Biochemist: The target is replication factor A protein 3 from Pichia, with this sequence: MESIRVDATLLQQFIGHTVRIIAQVKQVTGNSFVAESNGTVQFTSEADTNELIQGHWYEIVGIVQKDLSIVALQWFDFGENFNASAATKLVEVVHRLPELYYSKD

The starting design is an antibody Fv, numbered sequentially along each chain: VH: EVQLLESGGGLVQPGGSLRLSCAASGFTISDFNMAWVRQAPGKGLEWVSLLAVLGGLTYYADSVKGRFTISRDNSKNTLFLQMNRLRVEDTAVYFCVRNMQPGSNEPELWGRGTLVTVSS VL: DIQMTQSPSTLSASVGDRVTMTCRASQTVYFMLAWYQQKPGKAPKLLIYQASKLESGIPSRFSGSGSGTEFTLTISSLQPDDVATYYCQQRFHDDTFGLGTKVEIK

Predicted starting complex, target first:
């Protein structure tokens, strides 16, 4: 599965696509959660979200919906001590050099 | 107290226009994804349009794309559907819908519908 | 472009019967599937969202299951109040509905 790293500011460009997003979980409610990735993103998951830890950073792989929420397919726990500035800069680098990192379509 | 009330339906000739209104009470319309769903007499449900909260994005069924426009007026707490170049197959009851939001406990809400009849 | 196929189109059963109807999507909609009940002259009422979650105020005899392309609505013990047409709707892309299953009492 090919996916590209984004943050909340880029979601509109990737509606219908599988993306990777690094985000800090802020609130978990049932099978939904809210996380921060240079903007607030709402997620829904088929899987139980009980393992998600509020305040932890995750890489979330999911499909962007037309309301800009994400159907989360999987996630990876990066813990509490993640550098938000580095995550933002990584997204910037990927989108400055699109020919090296992704094909849009 | 929480409700949606549609209005603006009626009889119109093919090629004509109508604007449907959906007045919301008991909640703030700009906090929710809002949709229009229609049902032709004796037929099933057909999704028509969505106005998403984030980005103010609008989406349309292929059957109405280019002819219908969804919008809202936050000062009046009202959703609209502008319907242009109406066809006989657009005849239906049109429902206004407040979609459930991710992470919200607010239930999905439907209006009672307004009838649009397109006939010569 | 996602087509939703409901079966059967009409279902007749006796009060107390376990009733099962299906909804099939032309491509995966993951868990983004809703079930509605509609009685004549009324707006549809949401029963089940996200394939299996029961909406507030809906009797527990209603349950939903499935994922991907195949979904089932079950009424564990049919009641007279359950006579209605039932629609599925995918909420993944374009939010399309099935054509409905009409449930009747024999």
């Amino acid at each position: 599965m090919e996916s590209i790293r984004v943050d909340a500011t880029l979601l509109q460009q990737f509606i219908g696509h599988t993306v990777r997003i690094i985000a800090q979980v802020k609130q978990v409610t049932g099978n939904s959660f809210v996380a921060e990735s240079n903007g607030t993103v709402q997620f829904t998951s088929e899987a139980d979200t009980n393992e998600l830890i509020q305040g932890h950073w995750y890489e979330i792989v999911g499909i962007v919906q037309k309301d800009l929420s994400i159907v989360a397919l999987q996630w990876f726990d990066f813990g509490e001590n993640f550098n938000a500035s580095a995550a933002t800069k990584l997204v910037e680098v990927v989108h400055r050099l699109p020919e090296l990192y992704y094909s849009k379509d | 107290e929480v409700q949606l009330l549609e209005s603006g339906g009626g009889l119109v000739q093919p090629g004509g226009s109508l604007r449907l209104s959906c007045a919301a009470s008991g909640f703030t319309i700009s906090d929710f994804n809002m949709a229009w769903v229609r049902q032709a007499p004796g037929k099933g449900l057909e999704w028509v349009s969505l106005l998403a909260v984030l980005g103010g994005l609008t989406y349309y069924a292929d059957s109405v794309k280019g002819r219908f426009t969804i919008s809202r007026d936050n000062s009046k707490n009202t959703l609209f559907l502008q319907m242009n170049r109406l066809r006989v197959e657009d005849t239906a009851v049109y429902f206004c819908v407040r979609n459930m939001q991710p992470g919200s406990n607010e239930p999905e809400l439907w209006g009672r519908g307004t009838l649009v009849t397109v006939s010569s | 472009d996602i087509q939703m196929t409901q079966s059967p189109s009409t279902l007749s059963a006796s009060v107390g019967d376990r009733v099962t109807m299906t909804c099939r999507a032309s491509q995966t909609v993951y868990f983004m599937l809703a079930w509605y009940q509609q009685k004549p002259g009324k707006a549809p009422k949401l029963l089940i969202y996200q394939a299996s979650k029961l909406e507030s105020g809906i009797p527990s005899r209603f349950s939903g299951s499935g994922s991907g392309t195949e979904f089932t609505l079950t009424i564990s013990s049919l009641q007279p109040d359950d006579v209605a047409t039932y629609y599925c709707q995918q909420r993944f892309h374009d939010d399309t509905f099935g054509l409905g299953t009409k449930v009747e009492i024999k």

How does it sit?

Structural biologist: The heavy chain meets the target's K66–D67 loop and its surroundings. Heavy-chain N33 hydrogen-bonds to D67, A52 lies against it, Y59 holds K66, and L54 and L57 cover L68. Light-chain Y30, F31, M32 and F92 rest on a largely strand surface that includes target T44, I63, V71 and L73. All the structures and binding outcomes here are computed predictions, and none is measured.

Biochemist: What does light-chain F31T do?

Structural biologist: It is predicted to be severely damaging. The CDR-L1 phenylalanine spans target T44, S45, E46 and V71, and with threonine no reliable pose emerges. A short, polar side chain probably cannot cover that patch.

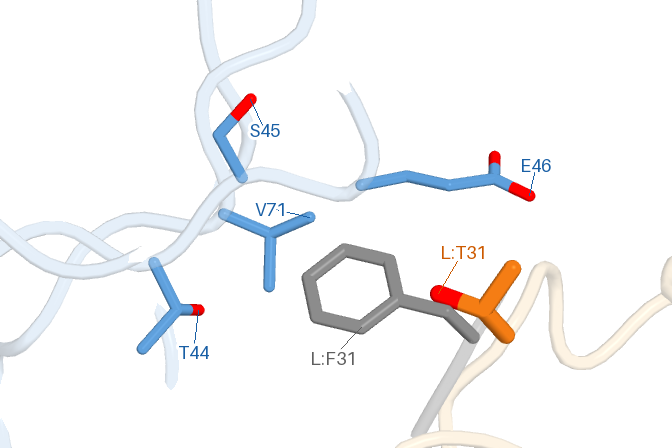
Light-chain F31T, overlaid on the earlier pose near target T44, S45, E46 and V71, with the old side chain gray, the new one orange and target residues blue. Only one of the repeated predictions is pictured each time, with dashes for its possible hydrogen bonds; some don't hold up in repeat predictions, and the text doesn't count them.

Biochemist: And heavy-chain A52Y?

Structural biologist: Predicted binding is greatly reduced. This CDR-H2 alanine sits against target D67, while the tyrosine variant has no dependable placement. I infer there is too little room for a ring.

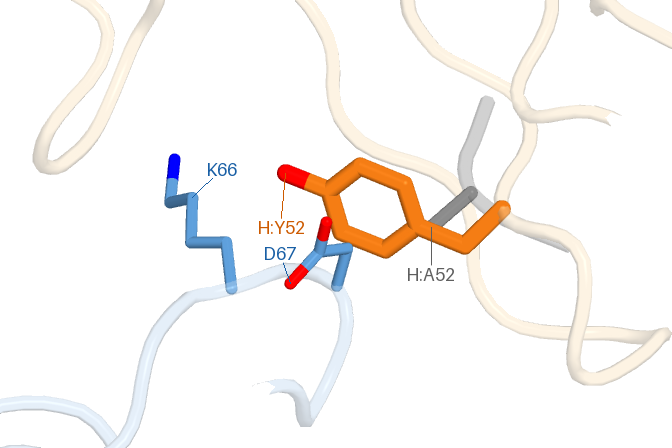
Heavy-chain A52Y beside target K66 and D67.

Biochemist: What about light-chain F31D?

Structural biologist: The calculation strongly disfavors it, and the pose becomes uncertain. Aspartate gives up the ring's broad packing and would put a negative charge near target E46. Since neutral threonine also fares badly, lost coverage may be explanation enough.

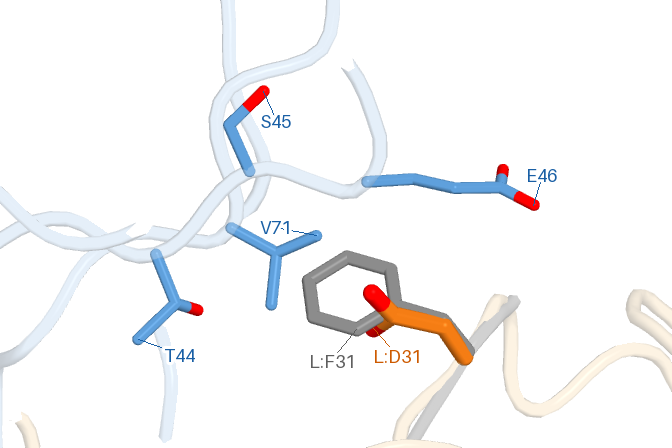
Light-chain F31D, overlaid on the earlier pose near target T44, S45, E46 and V71.

Biochemist: How does light-chain D95I fare?

Structural biologist: It comes out far behind in the prediction, without a trustworthy pose. D95, in CDR-L3, only grazes target K66, so direct contact hardly explains this. Its charge may complement the lysine, or it may support the loop's shape.

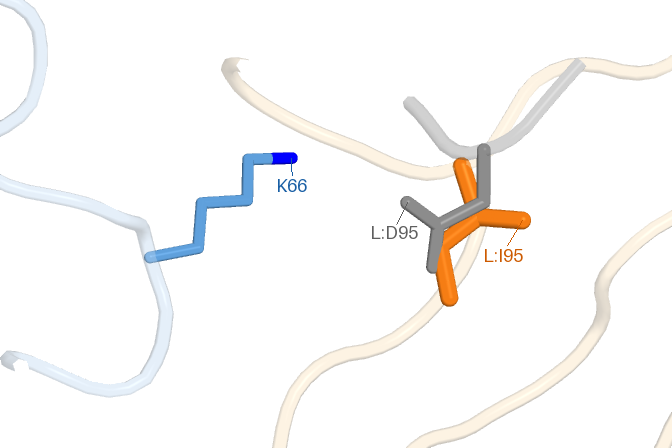
Light-chain D95I near target K66.

Biochemist: Next is heavy-chain L57S.

Structural biologist: That variant is a much poorer predicted binder. The CDR-H2 leucine nestles against target Q12 and L68, whereas serine yields no convincing complex. It is presumably too small and polar to shield L68.

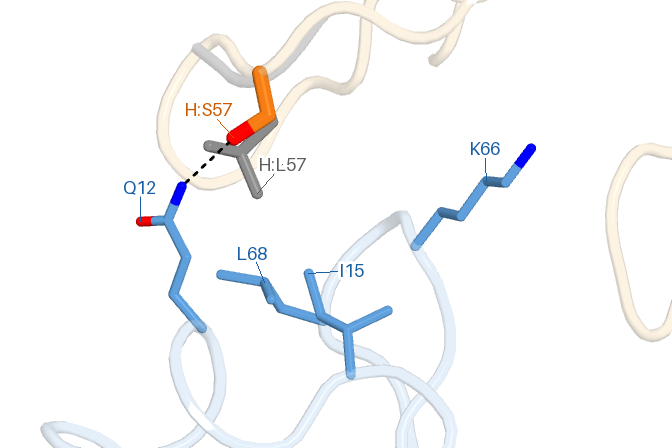
Heavy-chain L57S with target Q12, I15, K66 and L68.

Biochemist: What happens with light-chain D94W?

Structural biologist: It is predicted to be highly damaging. D94 makes only glancing contact with target K66, yet with tryptophan the docking is unresolved. Losing an acid near the lysine could matter, as could the added bulk.

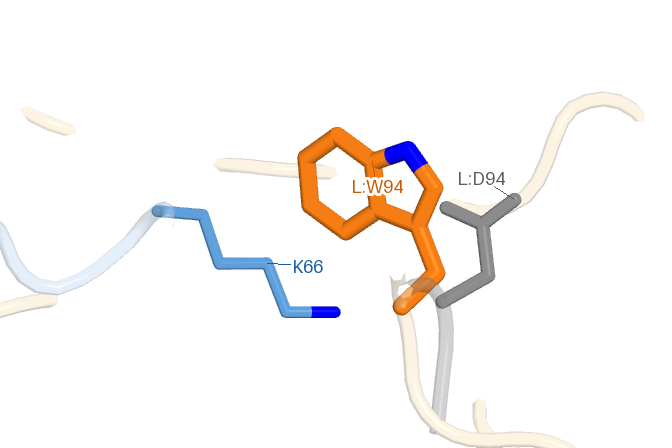
Light-chain D94W, overlaid on the earlier pose near target K66.

Biochemist: And heavy-chain P102Y, in CDR-H3?

Structural biologist: Predicted binding is sharply reduced. Proline brushes target S32, Q42, T44 and S69, and tyrosine leaves no credible pose. Such faint contacts say little, though the ring may crowd the site or the loop may need proline's rigidity.

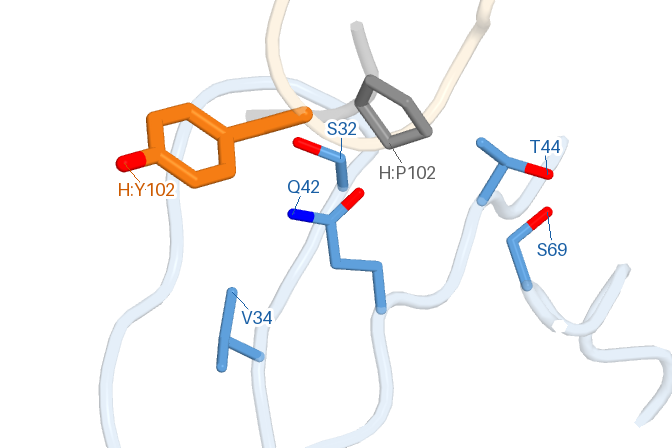
Heavy-chain P102Y with target S32, V34, Q42, T44 and S69.

Biochemist: Where does heavy-chain N33K land?

Structural biologist: Far behind in the prediction. The CDR-H1 asparagine hydrogen-bonds to target D67, and the lysine variant cannot be placed with confidence. Opposite charges attract, but lysine is probably too long for a spot that asparagine already reaches.

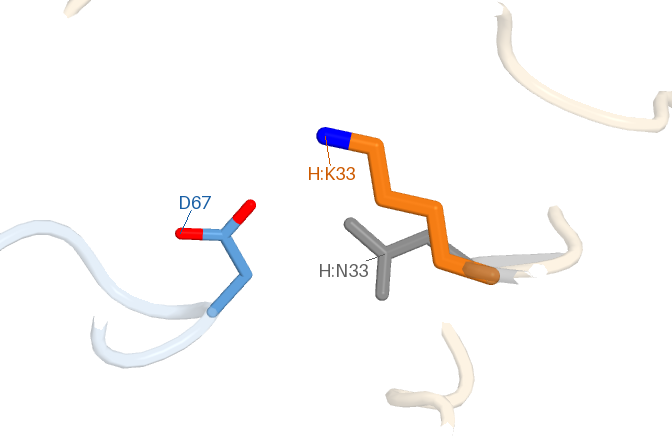
Heavy-chain N33K, overlaid on the earlier pose near target D67.

Biochemist: What does light-chain Q50H do?

Structural biologist: Predicted binding is improved. The CDR-L2 glutamine only skims target N31, S32 and T44. Histidine hydrogen-bonds to N31 and packs against N31 and T44, while heavy-chain P102 gains contact with Q42. A flat ring that can hydrogen-bond seems to suit this polar patch. Q50H joins the parent sequence.

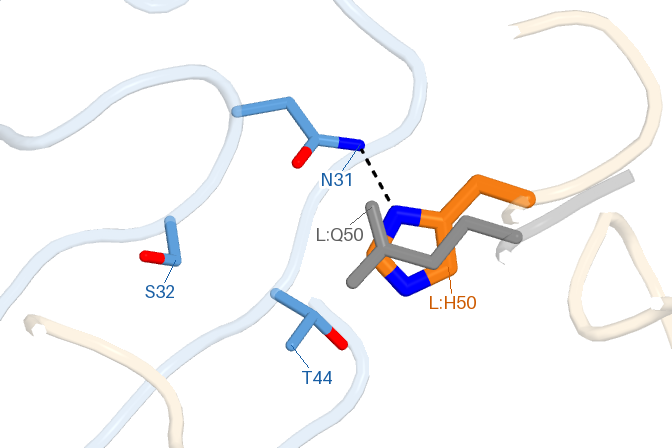
Light-chain Q50H with target N31, S32 and T44.

Biochemist: On that parent sequence, what about heavy-chain L57Y?

Structural biologist: It is heavily disfavored by the calculation. Leucine's fit against target Q12 and L68 gives way to an uncertain pose. With serine also faring badly, the site appears to prefer a medium-sized, nonpolar side chain.

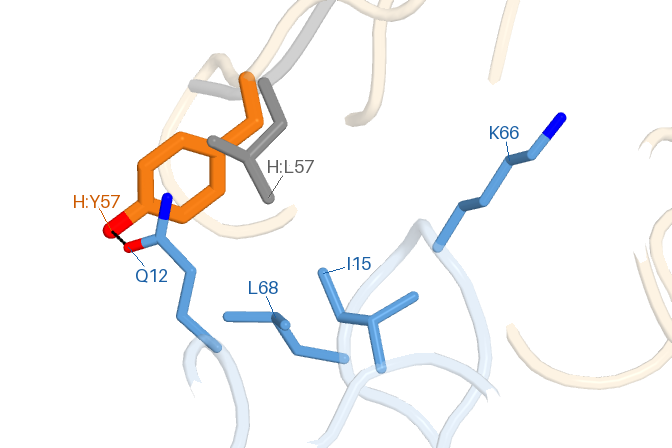
Heavy-chain L57Y with target Q12, I15, K66 and L68.

Biochemist: And light-chain M32F?

Structural biologist: This gives a far poorer predicted binder. The CDR-L1 methionine leans on target V71, and phenylalanine produces no reliable arrangement. Both are hydrophobic, so shape is the likely issue: methionine can bend where a rigid ring cannot.

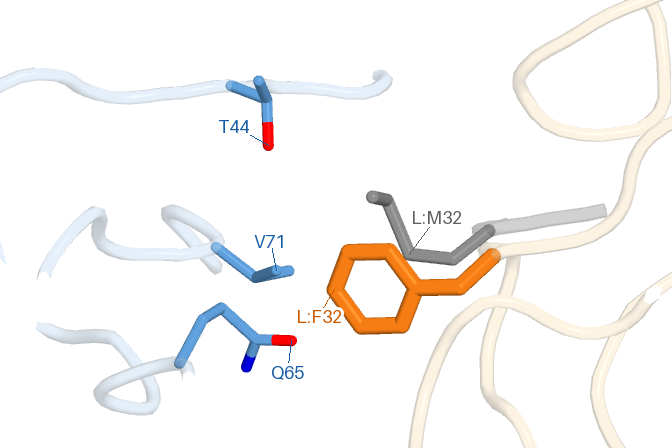
Light-chain M32F, overlaid on the earlier pose near target T44, Q65 and V71.

Biochemist: How does light-chain F92L fare?

Structural biologist: It is predicted to be advantageous. The CDR-L3 phenylalanine touches target I63, Q65 and V71, but leucine keeps only I63. Heavy-chain P102 and light-chain H50 also lose their packing on T44. The contacts don't explain the gain, although a smaller hydrophobic residue might let the loop settle more easily. The mutation is carried forward.

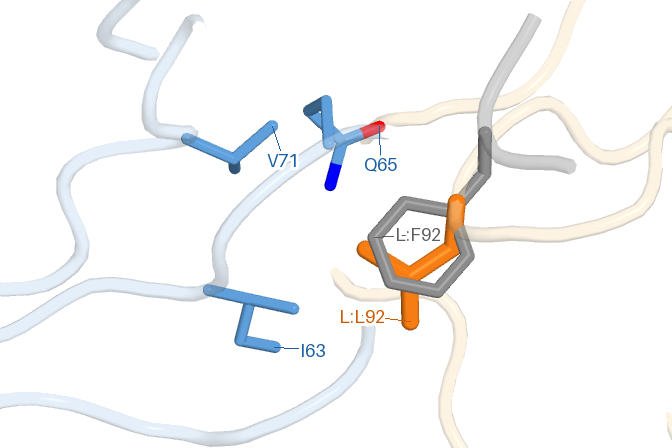
Light-chain F92L with target I63, Q65 and V71.

Biochemist: What about its neighbor, light-chain H93V?

Structural biologist: That comes out ahead in the prediction. Histidine scarcely reaches target G16 and I63. Valine packs against G16 and K66, and its backbone hydrogen-bonds to Q65. The compact, branched side chain may allow the main chain a closer approach. The parent sequence now carries Q50H, F92L and H93V.

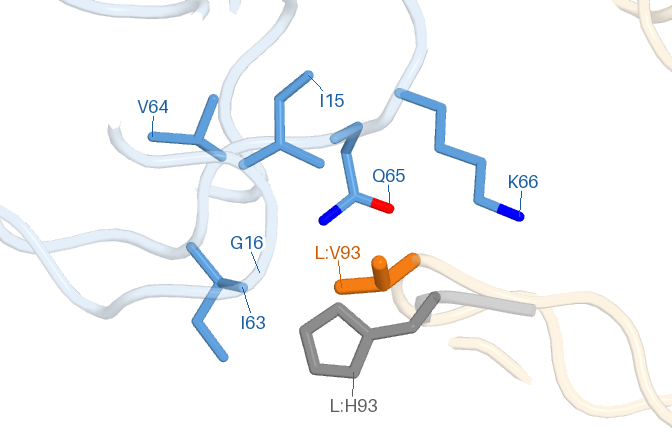
Light-chain H93V with target I15, G16, I63, V64, Q65 and K66.

Biochemist: And light-chain V93W at the same position?

Structural biologist: Predicted binding is reduced. Tryptophan lies across target G16, I63 and Q65, and heavy-chain W47 picks up K66. However, valine's packing on K66 and the backbone hydrogen bond to Q65 disappear. As with histidine, a ring seems to fit less well, so valine stays.

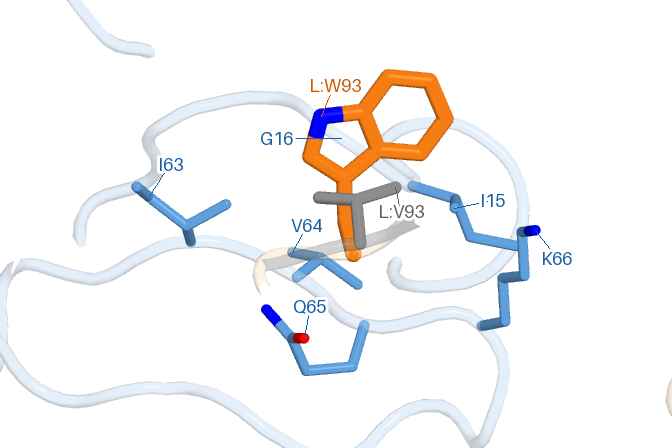
Light-chain V93W with target I15, G16, I63, V64, Q65 and K66.

Biochemist: What does the step to light-chain L92G bring?

Structural biologist: It is predicted to be very damaging. Glycine trades leucine's packing on target I63 for a hydrogen bond between its backbone and that of K66. Light-chain V93 now packs on Q65, but loses its hydrogen bond there and its contact with K66. The parent sequence's salt bridge from light-chain D94 to K66 passes to D95. Without a side chain anchoring it on I63, the loop apparently slips.

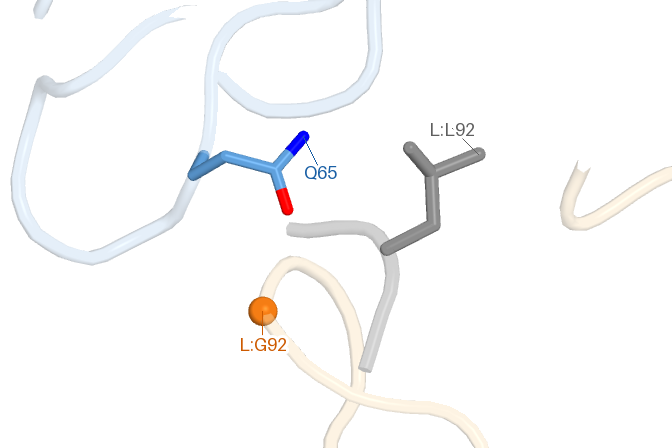
Light-chain L92G near target Q65, with the earlier binder overlaid on the new pose.

Biochemist: And the framework mutation light-chain Y49I?

Structural biologist: It is tolerated, with predicted binding essentially unchanged. Neither residue has a consistent contact with the target, which probably explains the indifference. Elsewhere, light-chain L92 gains packing on target V71 and heavy-chain L50 loses it on K66. The parent sequence keeps tyrosine.

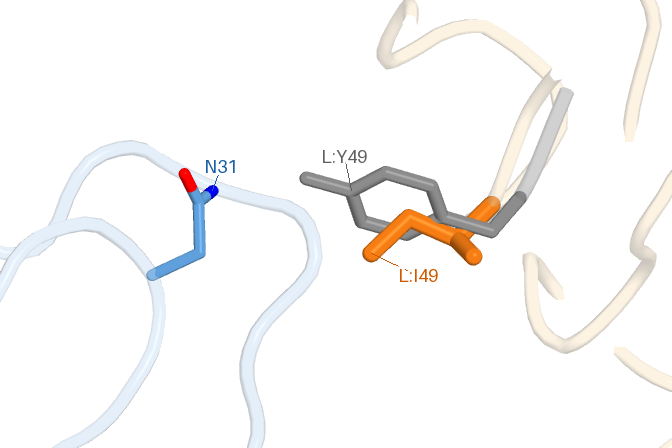
Light-chain Y49I near target N31.

Biochemist: What about light-chain F31L?

Structural biologist: The calculation disfavors it. Leucine packs on target E46 and makes a backbone hydrogen bond there, but gives up phenylalanine's contacts with T44, S45 and V71. Light-chain Y30 gains E46 and H50 regains T44, evidently without compensating. Together with threonine and aspartate, this suggests that the patch needs the ring's breadth. Phenylalanine stays.

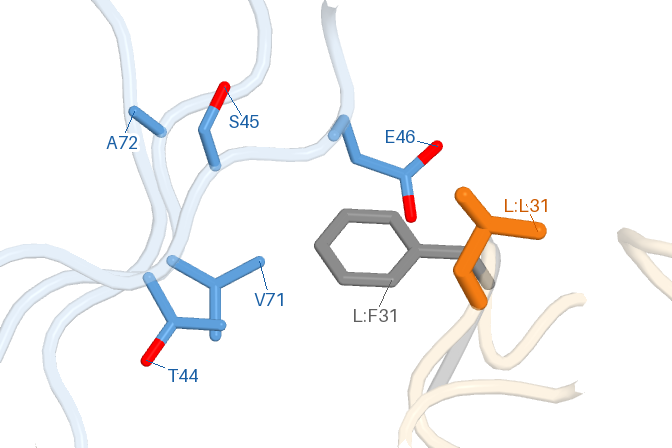
Light-chain F31L with target T44, S45, E46, V71 and A72.

Biochemist: Which design is best overall?

Structural biologist: The one with light-chain Q50H, F92L and H93V, a far better predicted binder than the start, with a confidently modelled interface: VH: EVQLLESGGGLVQPGGSLRLSCAASGFTISDFNMAWVRQAPGKGLEWVSLLAVLGGLTYYADSVKGRFTISRDNSKNTLFLQMNRLRVEDTAVYFCVRNMQPGSNEPELWGRGTLVTVSS VL: DIQMTQSPSTLSASVGDRVTMTCRASQTVYFMLAWYQQKPGKAPKLLIYHASKLESGIPSRFSGSGSGTEFTLTISSLQPDDVATYYCQQRLVDDTFGLGTKVEIK

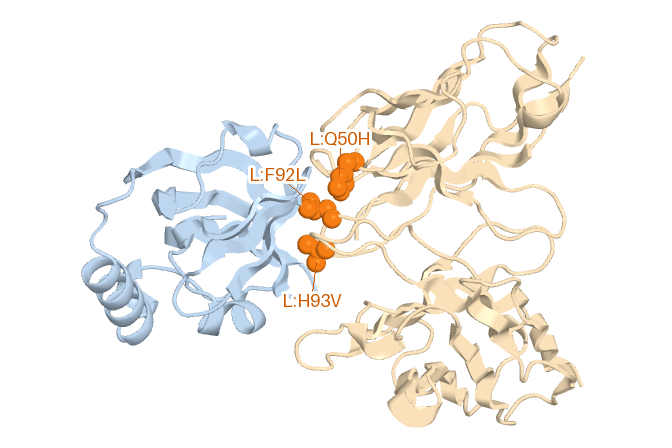
The whole final complex, with the target pale blue, the binder pale orange and the side chains that differ from the start as orange spheres.

Biochemist: So what does this target want from a binder?

Structural biologist: Around target K66, D67 and L68, the predictions favor closely matched side chains: a short hydrogen-bonding residue at heavy-chain 33, a small one at heavy-chain 52 and leucine at heavy-chain 57. Heavy-chain L50 and Y59 flank K66, light-chain D94 forms a salt bridge to it, and neighboring D95 is best left acidic.

On the strands, they favor a broad aromatic ring at light-chain 31, flexible methionine at 32 against target V71, leucine at 92 against I63, and compact valine at 93 with its backbone bonded to Q65. Proline suits heavy-chain 102 near target Q42. Histidine is favored at light-chain 50, although it is not among the final model's main contacts.

They argue against shrinking light-chain F31 or L92 or heavy-chain L57, and against lengthening heavy-chain N33. They also disfavor new aromatic bulk at heavy-chain 52, 57 or 102 and at light-chain 32, 93 or 94.